The target is a carboxypeptidase regulatory-like domain-containing protein from Planctomycetaceae.

Target sequence: MKSLLFITSVFLGLNLSGCGSEATGPERVIVTGSVTFDGKPVSQGEIWFIPAAGREAPQAGAIIKEGQYRVENKGGVPIGACQVKITAERPQEEVKIVSDGGPEEIPTTQYLPPRFNEKTELTTDIQSGSDPVRKDFDLKS

Starting antibody Fv, with VH and VL each numbered sequentially: VH: QVQLQQWGAGLLKPSETLSLTCAVYGGSFSGYYWSWIRQPPGKGLEWIGEINDSGRTNYNPSLKSRVTMSVDTSKNQFSLKVSSVTAADTAVYFCARESESFYYMDVWGKGTTVTVSS VL: QSVLTQPPSASGTPGQRVSISCSGSSSLIEFSYVWWYQQLPGTAPKLLIFNNNKRPSGVPDRFSGSKSGTSASLAISGLRSEDEADYYCAALRISTESLVFGTGTKVTVL

In silico complex, binder last:
Amino acid sequence: MKSLLFITSVFLGLNLSGCGSEATGPERVIVTGSVTFDGKPVSQGEIWFIPAAGREAPQAGAIIKEGQYRVENKGGVPIGACQVKITAERPQEEVKIVSDGGPEEIPTTQYLPPRFNEKTELTTDIQSGSDPVRKDFDLKS
Amino acid sequence: QVQLQQWGAGLLKPSETLSLTCAVYGGSFSGYYWSWIRQPPGKGLEWIGEINDSGRTNYNPSLKSRVTMSVDTSKNQFSLKVSSVTAADTAVYFCARESESFYYMDVWGKGTTVTVSS
Amino acid sequence: QSVLTQPPSASGTPGQRVSISCSGSSSLIEFSYVWWYQQLPGTAPKLLIFNNNKRPSGVPDRFSGSKSGTSASLAISGLRSEDEADYYCAALRISTESLVFGTGTKVTVL
Repeated sequence: MKSLLFITSVFLGLNLSGCGSEATGPERVIVTGSVTFDGKPVSQGEIWFIPAAGREAPQAGAIIKEGQYRVENKGGVPIGACQVKITAERPQEEVKIVSDGGPEEIPTTQYLPPRFNEKTELTTDIQSGSDPVRKDFDLKS
Repeated sequence: QVQLQQWGAGLLKPSETLSLTCAVYGGSFSGYYWSWIRQPPGKGLEWIGEINDSGRTNYNPSLKSRVTMSVDTSKNQFSLKVSSVTAADTAVYFCARESESFYYMDVWGKGTTVTVSS
Repeated sequence: QSVLTQPPSASGTPGQRVSISCSGSSSLIEFSYVWWYQQLPGTAPKLLIFNNNKRPSGVPDRFSGSKSGTSASLAISGLRSEDEADYYCAALRISTESLVFGTGTKVTVL
């Protein structure tokens, strides 16, 4: 059994495919847009585009800053159906936790309902076309 | 079968620049991201950064100010430089291939031990 | 900064099942894929499990991965002496687009 695999892998396939094996990851597009919650921009958070069940594609995502996001790393979001997960953070009021006095000592609280993140109901379908593709998320409590 | 061979200077003094090279054999160089990972003695793995065949890089934020990566596509090689080294940079350094569509490392070099004298 | 936390050690006798946990934030574990690497003594790491629970060719089916909430787990059923190694989980931190390795677990076969 192993010897048959060696024979098959060694010769004519290699010659016929002598033009380097191109990486064949899914087609991707840059995705940008806005995120609001009850009409207010999400000032800081994360957005994730997670392939719908049954698709073998990588997730993609970006930070949300001042209600805007741009997913562009490694060419953006793989085309196809996705679940979308969104988190939003705000500084905790009146509570300051200081571990060693560093500038990142103010803790945050995630404030979006679970239906936008761990129990997400958000879906989208990323299509090829204009680059970037715009997807806005107007979230309501 | 893709194999990675790595080399570079193994003993450095503080403030010198670490320089390592990794060569890719038996497979395509184009279409992949290539990573460097290090492991201090007795400690865990730390991802340093990645580079692709067009020279696009992404670095670990904790190291970004001191790290530079480069590629030589004519030789199927990629390189790591870490400036201003200290004893904290003493580690085994690995090169690795990142998978085509995901962020995991599916091929690893054997490692190069780098020691920075104290 | 969030990390991927693993127990520092685990042990078992040949034939036993050993499980290794990997805990982190929702963004590192729950929303992301988790990968596992095996590092035999004196060698480079090797991919063991990818995308939470998939095995690359050549990895025995006694290695399995799973994920629930903010915790991922690697299980080794039918423990063998050659499984004595360090094991690392890994995930992508999307905010910085950087890879994060877990703190590592040394598995000892008694």

Every structure and effect on binding described here is a computed estimate, not a measurement.

Design 1 makes the mutations VH E98→S/VL Y33→F in the starting antibody, our first reference. VH E98 forms a salt bridge with target K74, while VL Y33 hydrogen-bonds to the backbone of target A57 and rests against P58 and Q59. With both mutations present, the binder's hold is predicted to loosen greatly, so the reference stays. The variant cannot be placed reliably on the target, leaving no new contacts to inspect. Losing the carboxylate, the tyrosine hydroxyl or both could be responsible.

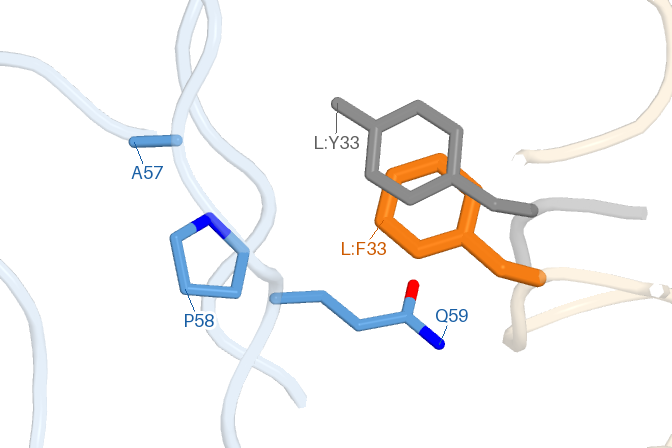
VL Y33→F beside target A57, P58 and Q59, with the old side chain gray, the new one orange and the target blue. In every panel, a dashed line is a polar contact in that particular model; a bond that most other predictions lack is treated as absent in the text.

Design 2 tries VH S101→M in CDR-H3, where the serine lies against target P26 and P58. This mutation weakens predicted binding and is dropped. Methionine keeps both prolines and also reaches target G25, so extra contact alone is no guarantee of a gain. A long, flexible side chain may be costly to fit between these target loops.

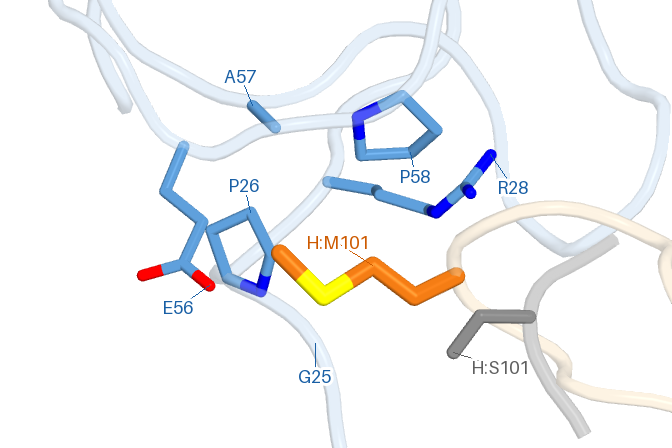
VH S101→M among target G25, P26, R28 and P58.

Design 3 combines VL E30→R/VL I94→L. VL E30 only grazes target K85 and E118, and VL I94 sits on the target's strands at E46, W48 and G61. In the modelled complex, the variant binds more favorably than the reference and takes its place.

VL R30 forms a salt bridge with target E118, and VL L94 adds target A62 to the isoleucine's contacts. The binder shifts, bringing VH F102 onto target R28 and K74 and away from A57, while the hydrogen bonds from VL S32 to target Q59 and from VL Y33 to target A57 disappear. Better charge pairing and a better-fitting branched side chain are both plausible causes, and this design cannot separate them.

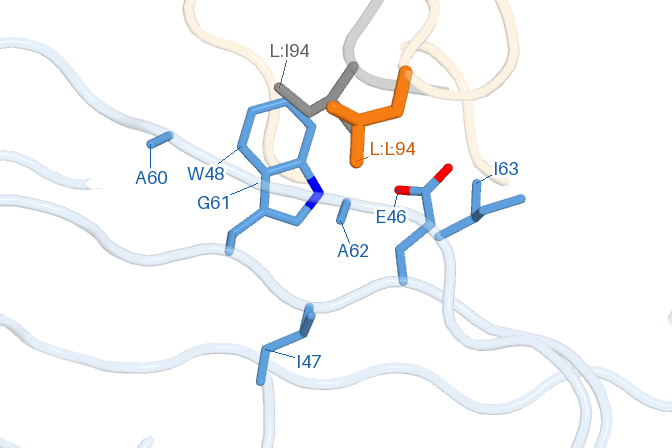
VL I94→L against target E46, W48, G61 and A62.

Design 4 adds VH S101→G/VL Y33→M. In the new reference, VH S101 just brushes target P58, and VL Y33 lies on target Q59 with a backbone hydrogen bond to it. In terms of predicted binding, the pair is an improvement, and both are carried forward.

The backbone of VH G101 now hydrogen-bonds to target R28, VL M33 stays against target Q59, and VH F102 leaves target R28 and K74. With no side chain, glycine may let the loop turn its backbone toward the arginine. That would fit the result with methionine in design 2, although the VL mutation may also contribute.

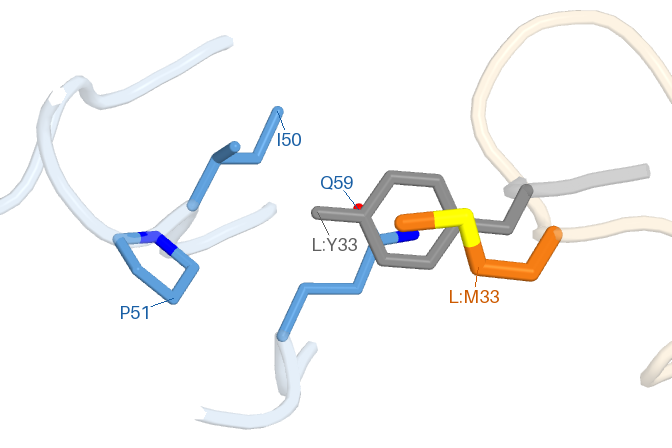
VL Y33→M near target I50, P51 and Q59.

Design 5 tests VH F102→D, replacing a ring that at this stage leans on target A57 and P58. When it is introduced, computed binding improves, and the variant becomes the reference. VH D102 still touches target P58 and makes a backbone hydrogen bond to K74. Hydrogen bonds also appear from VH E100 to the backbone of target T24 and from VL E97 to target N73. A small acidic residue probably suits the neighborhood of the target's lysine better than a bulky hydrophobic one.

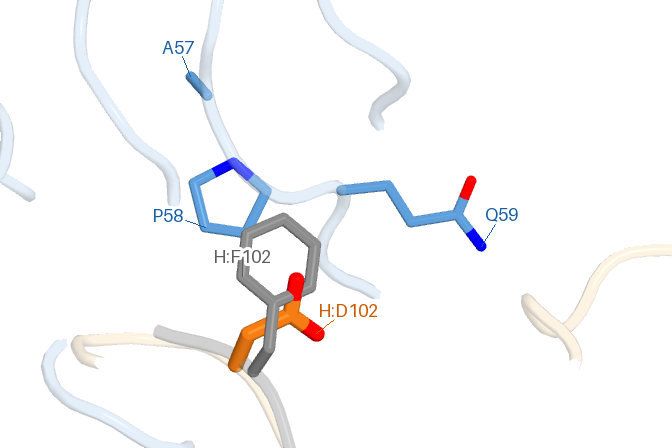
VH F102→D next to target A57, P58 and Q59.

Design 6 makes VH G101→V/VL S32→T. The glycine has its backbone hydrogen bond to target R28, and the serine touches target W48. With these mutations in place, the hold on the target is expected to loosen sharply, and neither is kept.

VH V101 contacts target P58 but lacks the bond to R28, while VL T32 remains on target W48. The binder moves, separating VH E100 from the backbone of target G25 and VL F31 from target W48, and breaking the hydrogen bond between VL E97 and target N73. Both new side chains branch close to the backbone, so either could crowd its site.

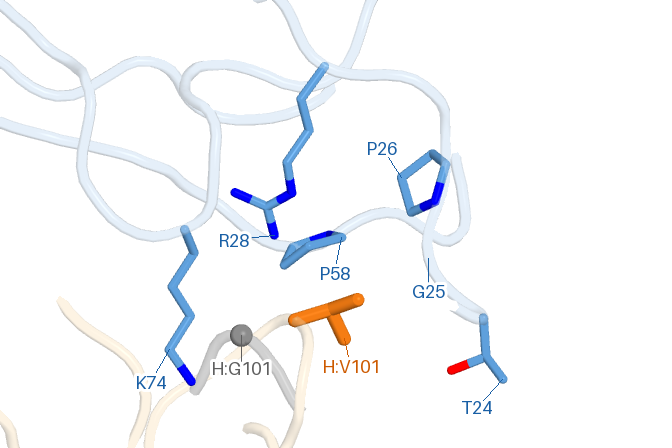
VH G101→V with target G25, P26, R28 and P58.

Design 7 introduces VH E100→N. The glutamate lies along target A23, T24 and G25, hydrogen-bonding to the backbone at T24 and G25. The mutation strengthens predicted binding, making this the reference.

The binder settles differently: VH N100 forms a backbone-to-backbone hydrogen bond with target A23 and touches P58, and VH Y32 comes to rest on target A23 and T24. VL E97 gives up its hydrogen bond to target N73. The benefit seems partly indirect, with the shorter, neutral side chain allowing CDR-H1 to join CDR-H3 on this target loop.

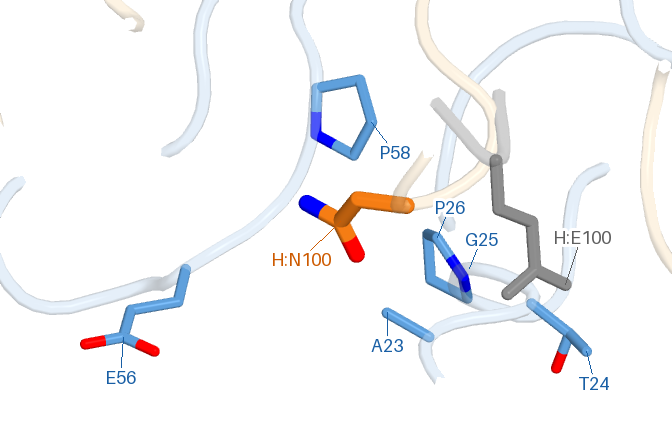
VH E100→N alongside target A23, T24, G25 and P58.

Design 8 pairs VH G31→H/VH R97→G, at positions in only glancing contact with target T24 and S21, respectively. In the modelled complex, this variant binds far less favorably than the reference and is set aside.

VH H31 touches target A23 and hydrogen-bonds to its backbone, while VH G97 makes no lasting contact. As the binder shifts, VH Y32 leaves target A23 and T24, and VH N100 trades its backbone bond with target A23 for one with R28. Histidine may displace its neighbors, or the lost arginine may have supported the base of CDR-H3.

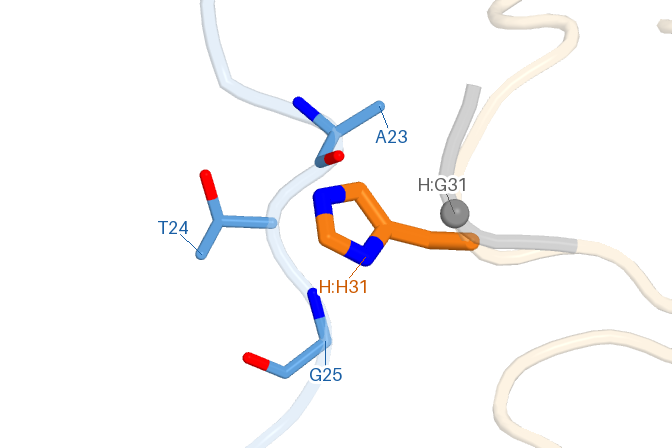
VH G31→H near target A23, T24 and G25, with the old binder overlaid on the new pose.

Design 9 makes VH E98→Q, removing the charge from a salt bridge with target K74. For predicted binding, this is neither a gain nor a loss, and the reference keeps glutamate. VH Q98 hydrogen-bonds to the same lysine, suggesting that a polar group with the same reach is enough here. The serine in design 1 lacked that reach, though it was never tested alone.

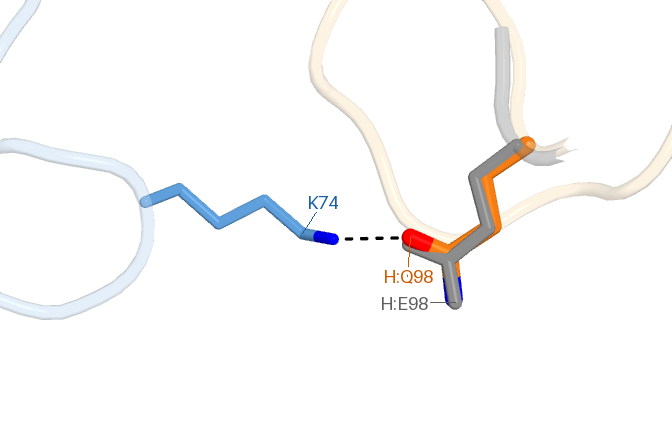
VH E98→Q facing target K74.

Design 10 changes neighboring tyrosines with VH Y32→F/VH Y33→R. VH Y32 covers target E22, A23 and T24 and hydrogen-bonds to the A23 backbone, while VH Y33 lies against target K74. When the pair is introduced, predicted binding declines steeply, so the reference stands.

VH F32, lacking the hydroxyl, has no stable contact, and VH R33 puts a positive charge near that of target K74. The binder shifts, and VH E50 loses its salt bridge to the lysine. VH N100 gains contact with target T24 but loses its backbone bond to A23. Charge repulsion and the missing hydroxyl are both likely contributors.

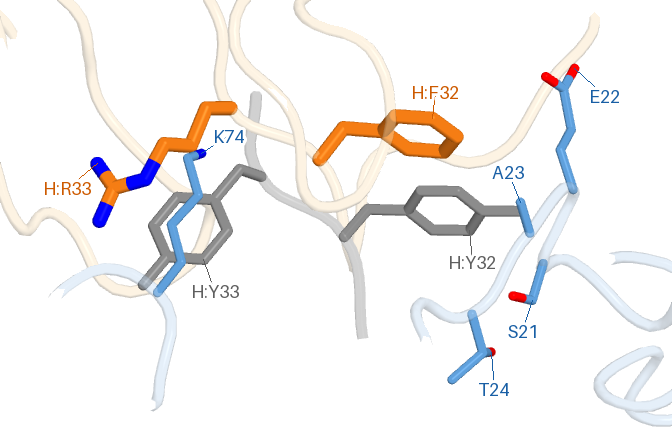
VH Y32→F/VH Y33→R with target E22, A23, T24 and K74.

Design 11 tries VH S99→R/VL E97→A. The serine hardly reaches target A23, and the glutamate rests on target N73. With both mutations present, the binder's grip is expected to stay about the same, and they are not adopted. VH R99 sits against target A23 and VL A97 still touches target N73, but VH Y103 loses its hydrogen bond to that asparagine. These positions may be tolerant, or a gain and a loss may cancel.

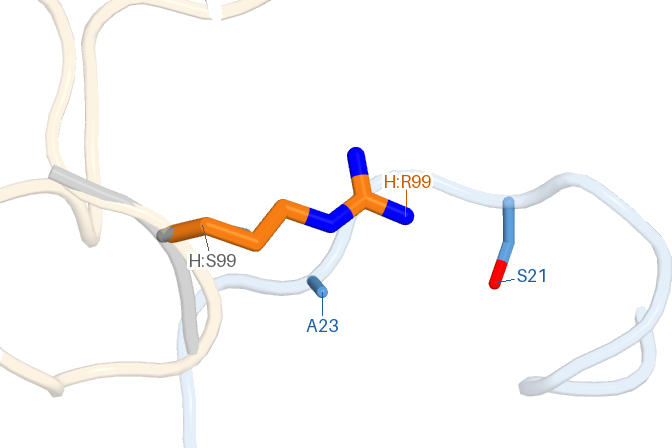
VH S99→R beside target S21 and A23.

Design 12 tests VH Y103→D, where tyrosine hydrogen-bonds to target N73 and lies against K74. The mutation weakens computed binding and is discarded. Aspartate does form a salt bridge with target K74, but the bond to N73 is gone. VH Y32 also loses target T24, and VH N100 its backbone bond with target A23. Since the lysine already pairs with VH E50 and VH E98, another acid probably adds less than the tyrosine's ring and hydroxyl provided.

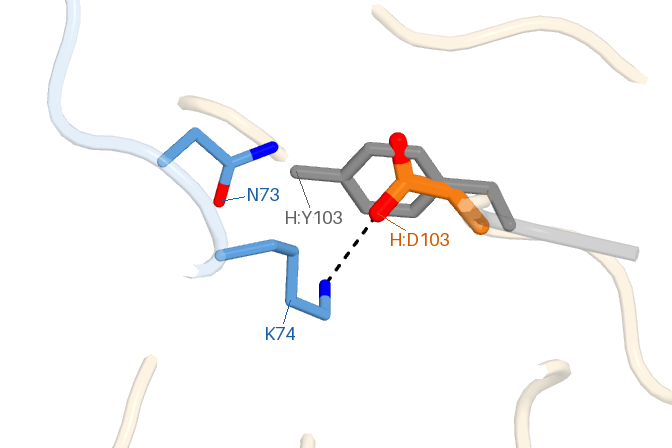
VH Y103→D next to target N73 and K74.

Design 13 combines VH G101→H/VH Y103→N, replacing the glycine bonded to target R28 and the tyrosine that meets target N73 and K74. In the modelled complex, the variant binds much less favorably, and the reference is unchanged.

VH H101 merely skims target P58, with no bond to R28, and VH N103 hydrogen-bonds to target K74. VH Y32 again loses target T24, while VH N100 swaps its backbone-to-backbone bond with target A23 for one through its side chain. The result fits a preference for minimal bulk at VH 101 and for tyrosine at VH 103, without showing which matters more.

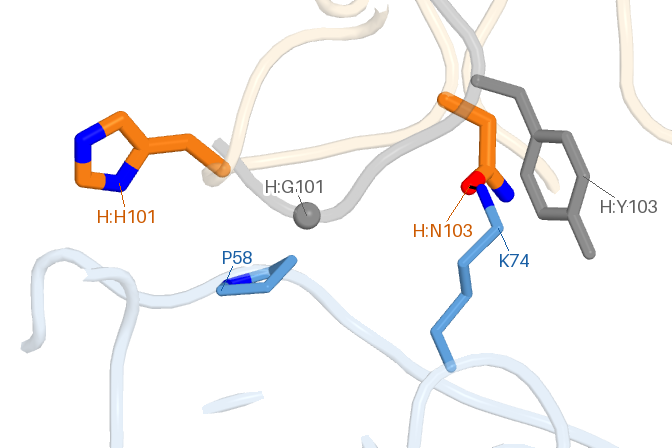
VH G101→H/VH Y103→N near target P58 and K74, with the old binder overlaid on the new pose.

Design 14 makes VL M33→H, where methionine rests on target Q59. When it enters the reference, predicted binding holds steady, so methionine stays. Histidine touches the same glutamine and adds a backbone hydrogen bond to it. The site appears to accept quite different side chains that can lie against target Q59.

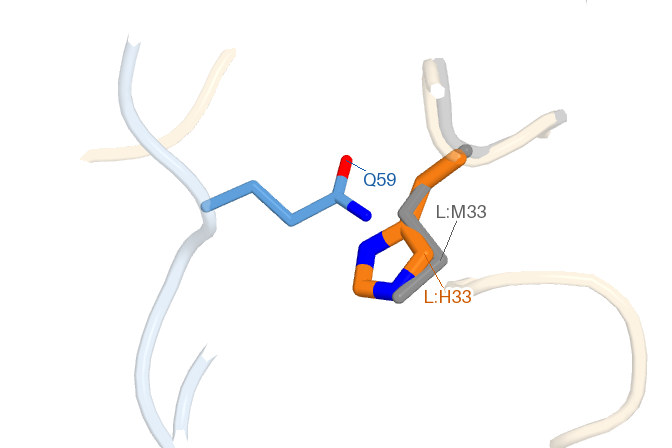
VL M33→H against target Q59.

Design 15 introduces VH E50→D/VH N100→R. VH E50 makes a salt bridge with target K74, while VH N100 bonds backbone to backbone with target A23 and touches P58. With this pair present, the binder's hold is predicted to loosen, and both are left behind.

VH D50 makes no consistent contact, presumably because it is a carbon too short to reach the lysine. VH R100 lies on target A23 and T24 and hydrogen-bonds to the A23 backbone, while VH Y32 loses its packing on both residues. The arginine may simply take the tyrosine's place.

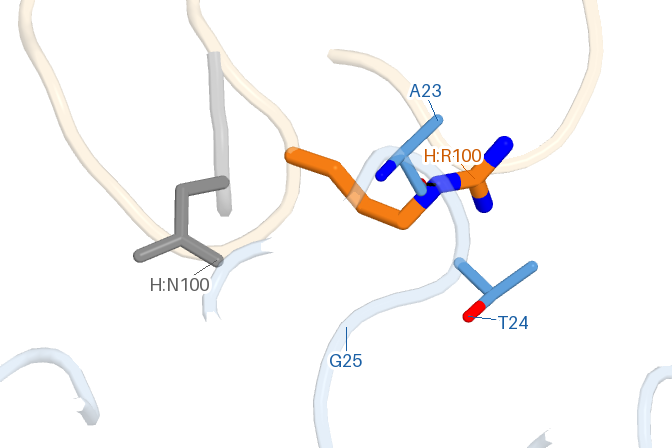
VH N100→R along target A23, T24 and G25, with the old binder overlaid on the new pose.

Design 16 tries VL S27→G, at a serine in faint contact with target E46. The mutation leaves predicted binding essentially as it is and is not carried forward. Glycine has no persistent contact with the target, which suggests that the serine contributes little at this edge of the interface.

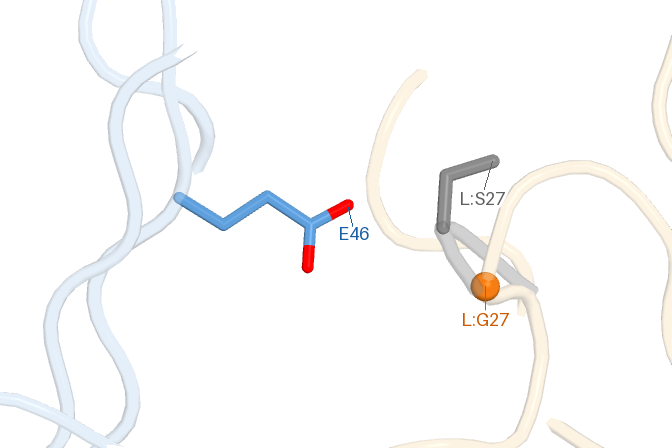
VL S27→G near target E46.

Design 17 pairs VH N100→I/VL S32→M. The asparagine has its backbone bond with target A23 and its contact with P58, and the serine now only grazes target W48 and Q59. In the modelled complex, the variant binds less favorably than the reference, which is retained.

VH I100 rests on target A23 and T24 without the backbone bond, and VL M32 lies on target W48. The binder shifts, bringing VL L94 to target I63 and taking VH Y32 off target T24. The added hydrophobic contact apparently fails to make up for disturbing the grip on the target's A23 loop.

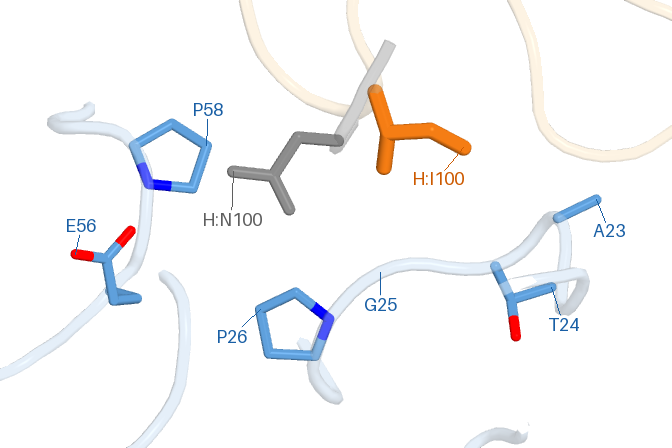
VH N100→I among target A23, T24, G25 and P58.

The best design overall is design 7, which carries VH E100→N/S101→G/F102→D and VL E30→R/Y33→M/I94→L. It is predicted to bind far better than the start, and its interface is modelled with confidence.

Final sequence: VH: QVQLQQWGAGLLKPSETLSLTCAVYGGSFSGYYWSWIRQPPGKGLEWIGEINDSGRTNYNPSLKSRVTMSVDTSKNQFSLKVSSVTAADTAVYFCARESNGDYYMDVWGKGTTVTVSS VL: QSVLTQPPSASGTPGQRVSISCSGSSSLIRFSMVWWYQQLPGTAPKLLIFNNNKRPSGVPDRFSGSKSGTSASLAISGLRSEDEADYYCAALRLSTESLVFGTGTKVTVL

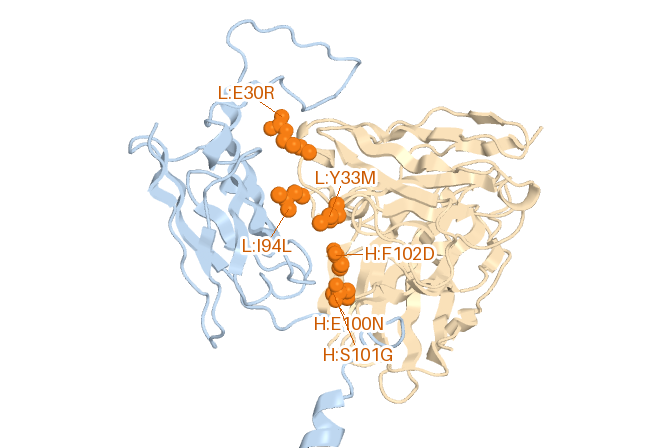
The whole final complex, with the target pale blue, the binder pale orange and side chains that differ from the start as orange spheres.

The predictions favor a binder that surrounds target K74 with long polar side chains and aromatic rings: glutamate at VH 50, glutamate or glutamine at VH 98, and tyrosines at VH 33 and VH 103. Aspartate at VH 102 does better than phenylalanine and adds a backbone bond to the lysine. Along target E22 to R28, they favor tyrosine at VH 32, asparagine at VH 100 and glycine at VH 101, an arrangement that relies heavily on backbone hydrogen bonds.

In VL, the favored design places F31 and L94 on the strands around target W48, R30 opposite target E118, and methionine at position 33 against target Q59, where histidine does about as well. VL 27, and perhaps VL 97 and VH 99, leave room for variation.

The predictions argue against bulk at VH 101 and against trading VH Y103 for another acid. On the less certain evidence of paired mutations, they also disfavor a positive charge at VH 33, shorter side chains at VH 50 or VH 98, loss of the VH Y32 hydroxyl, larger residues at VL 32, and mutations that win contacts of their own while moving VH Y32 off the target.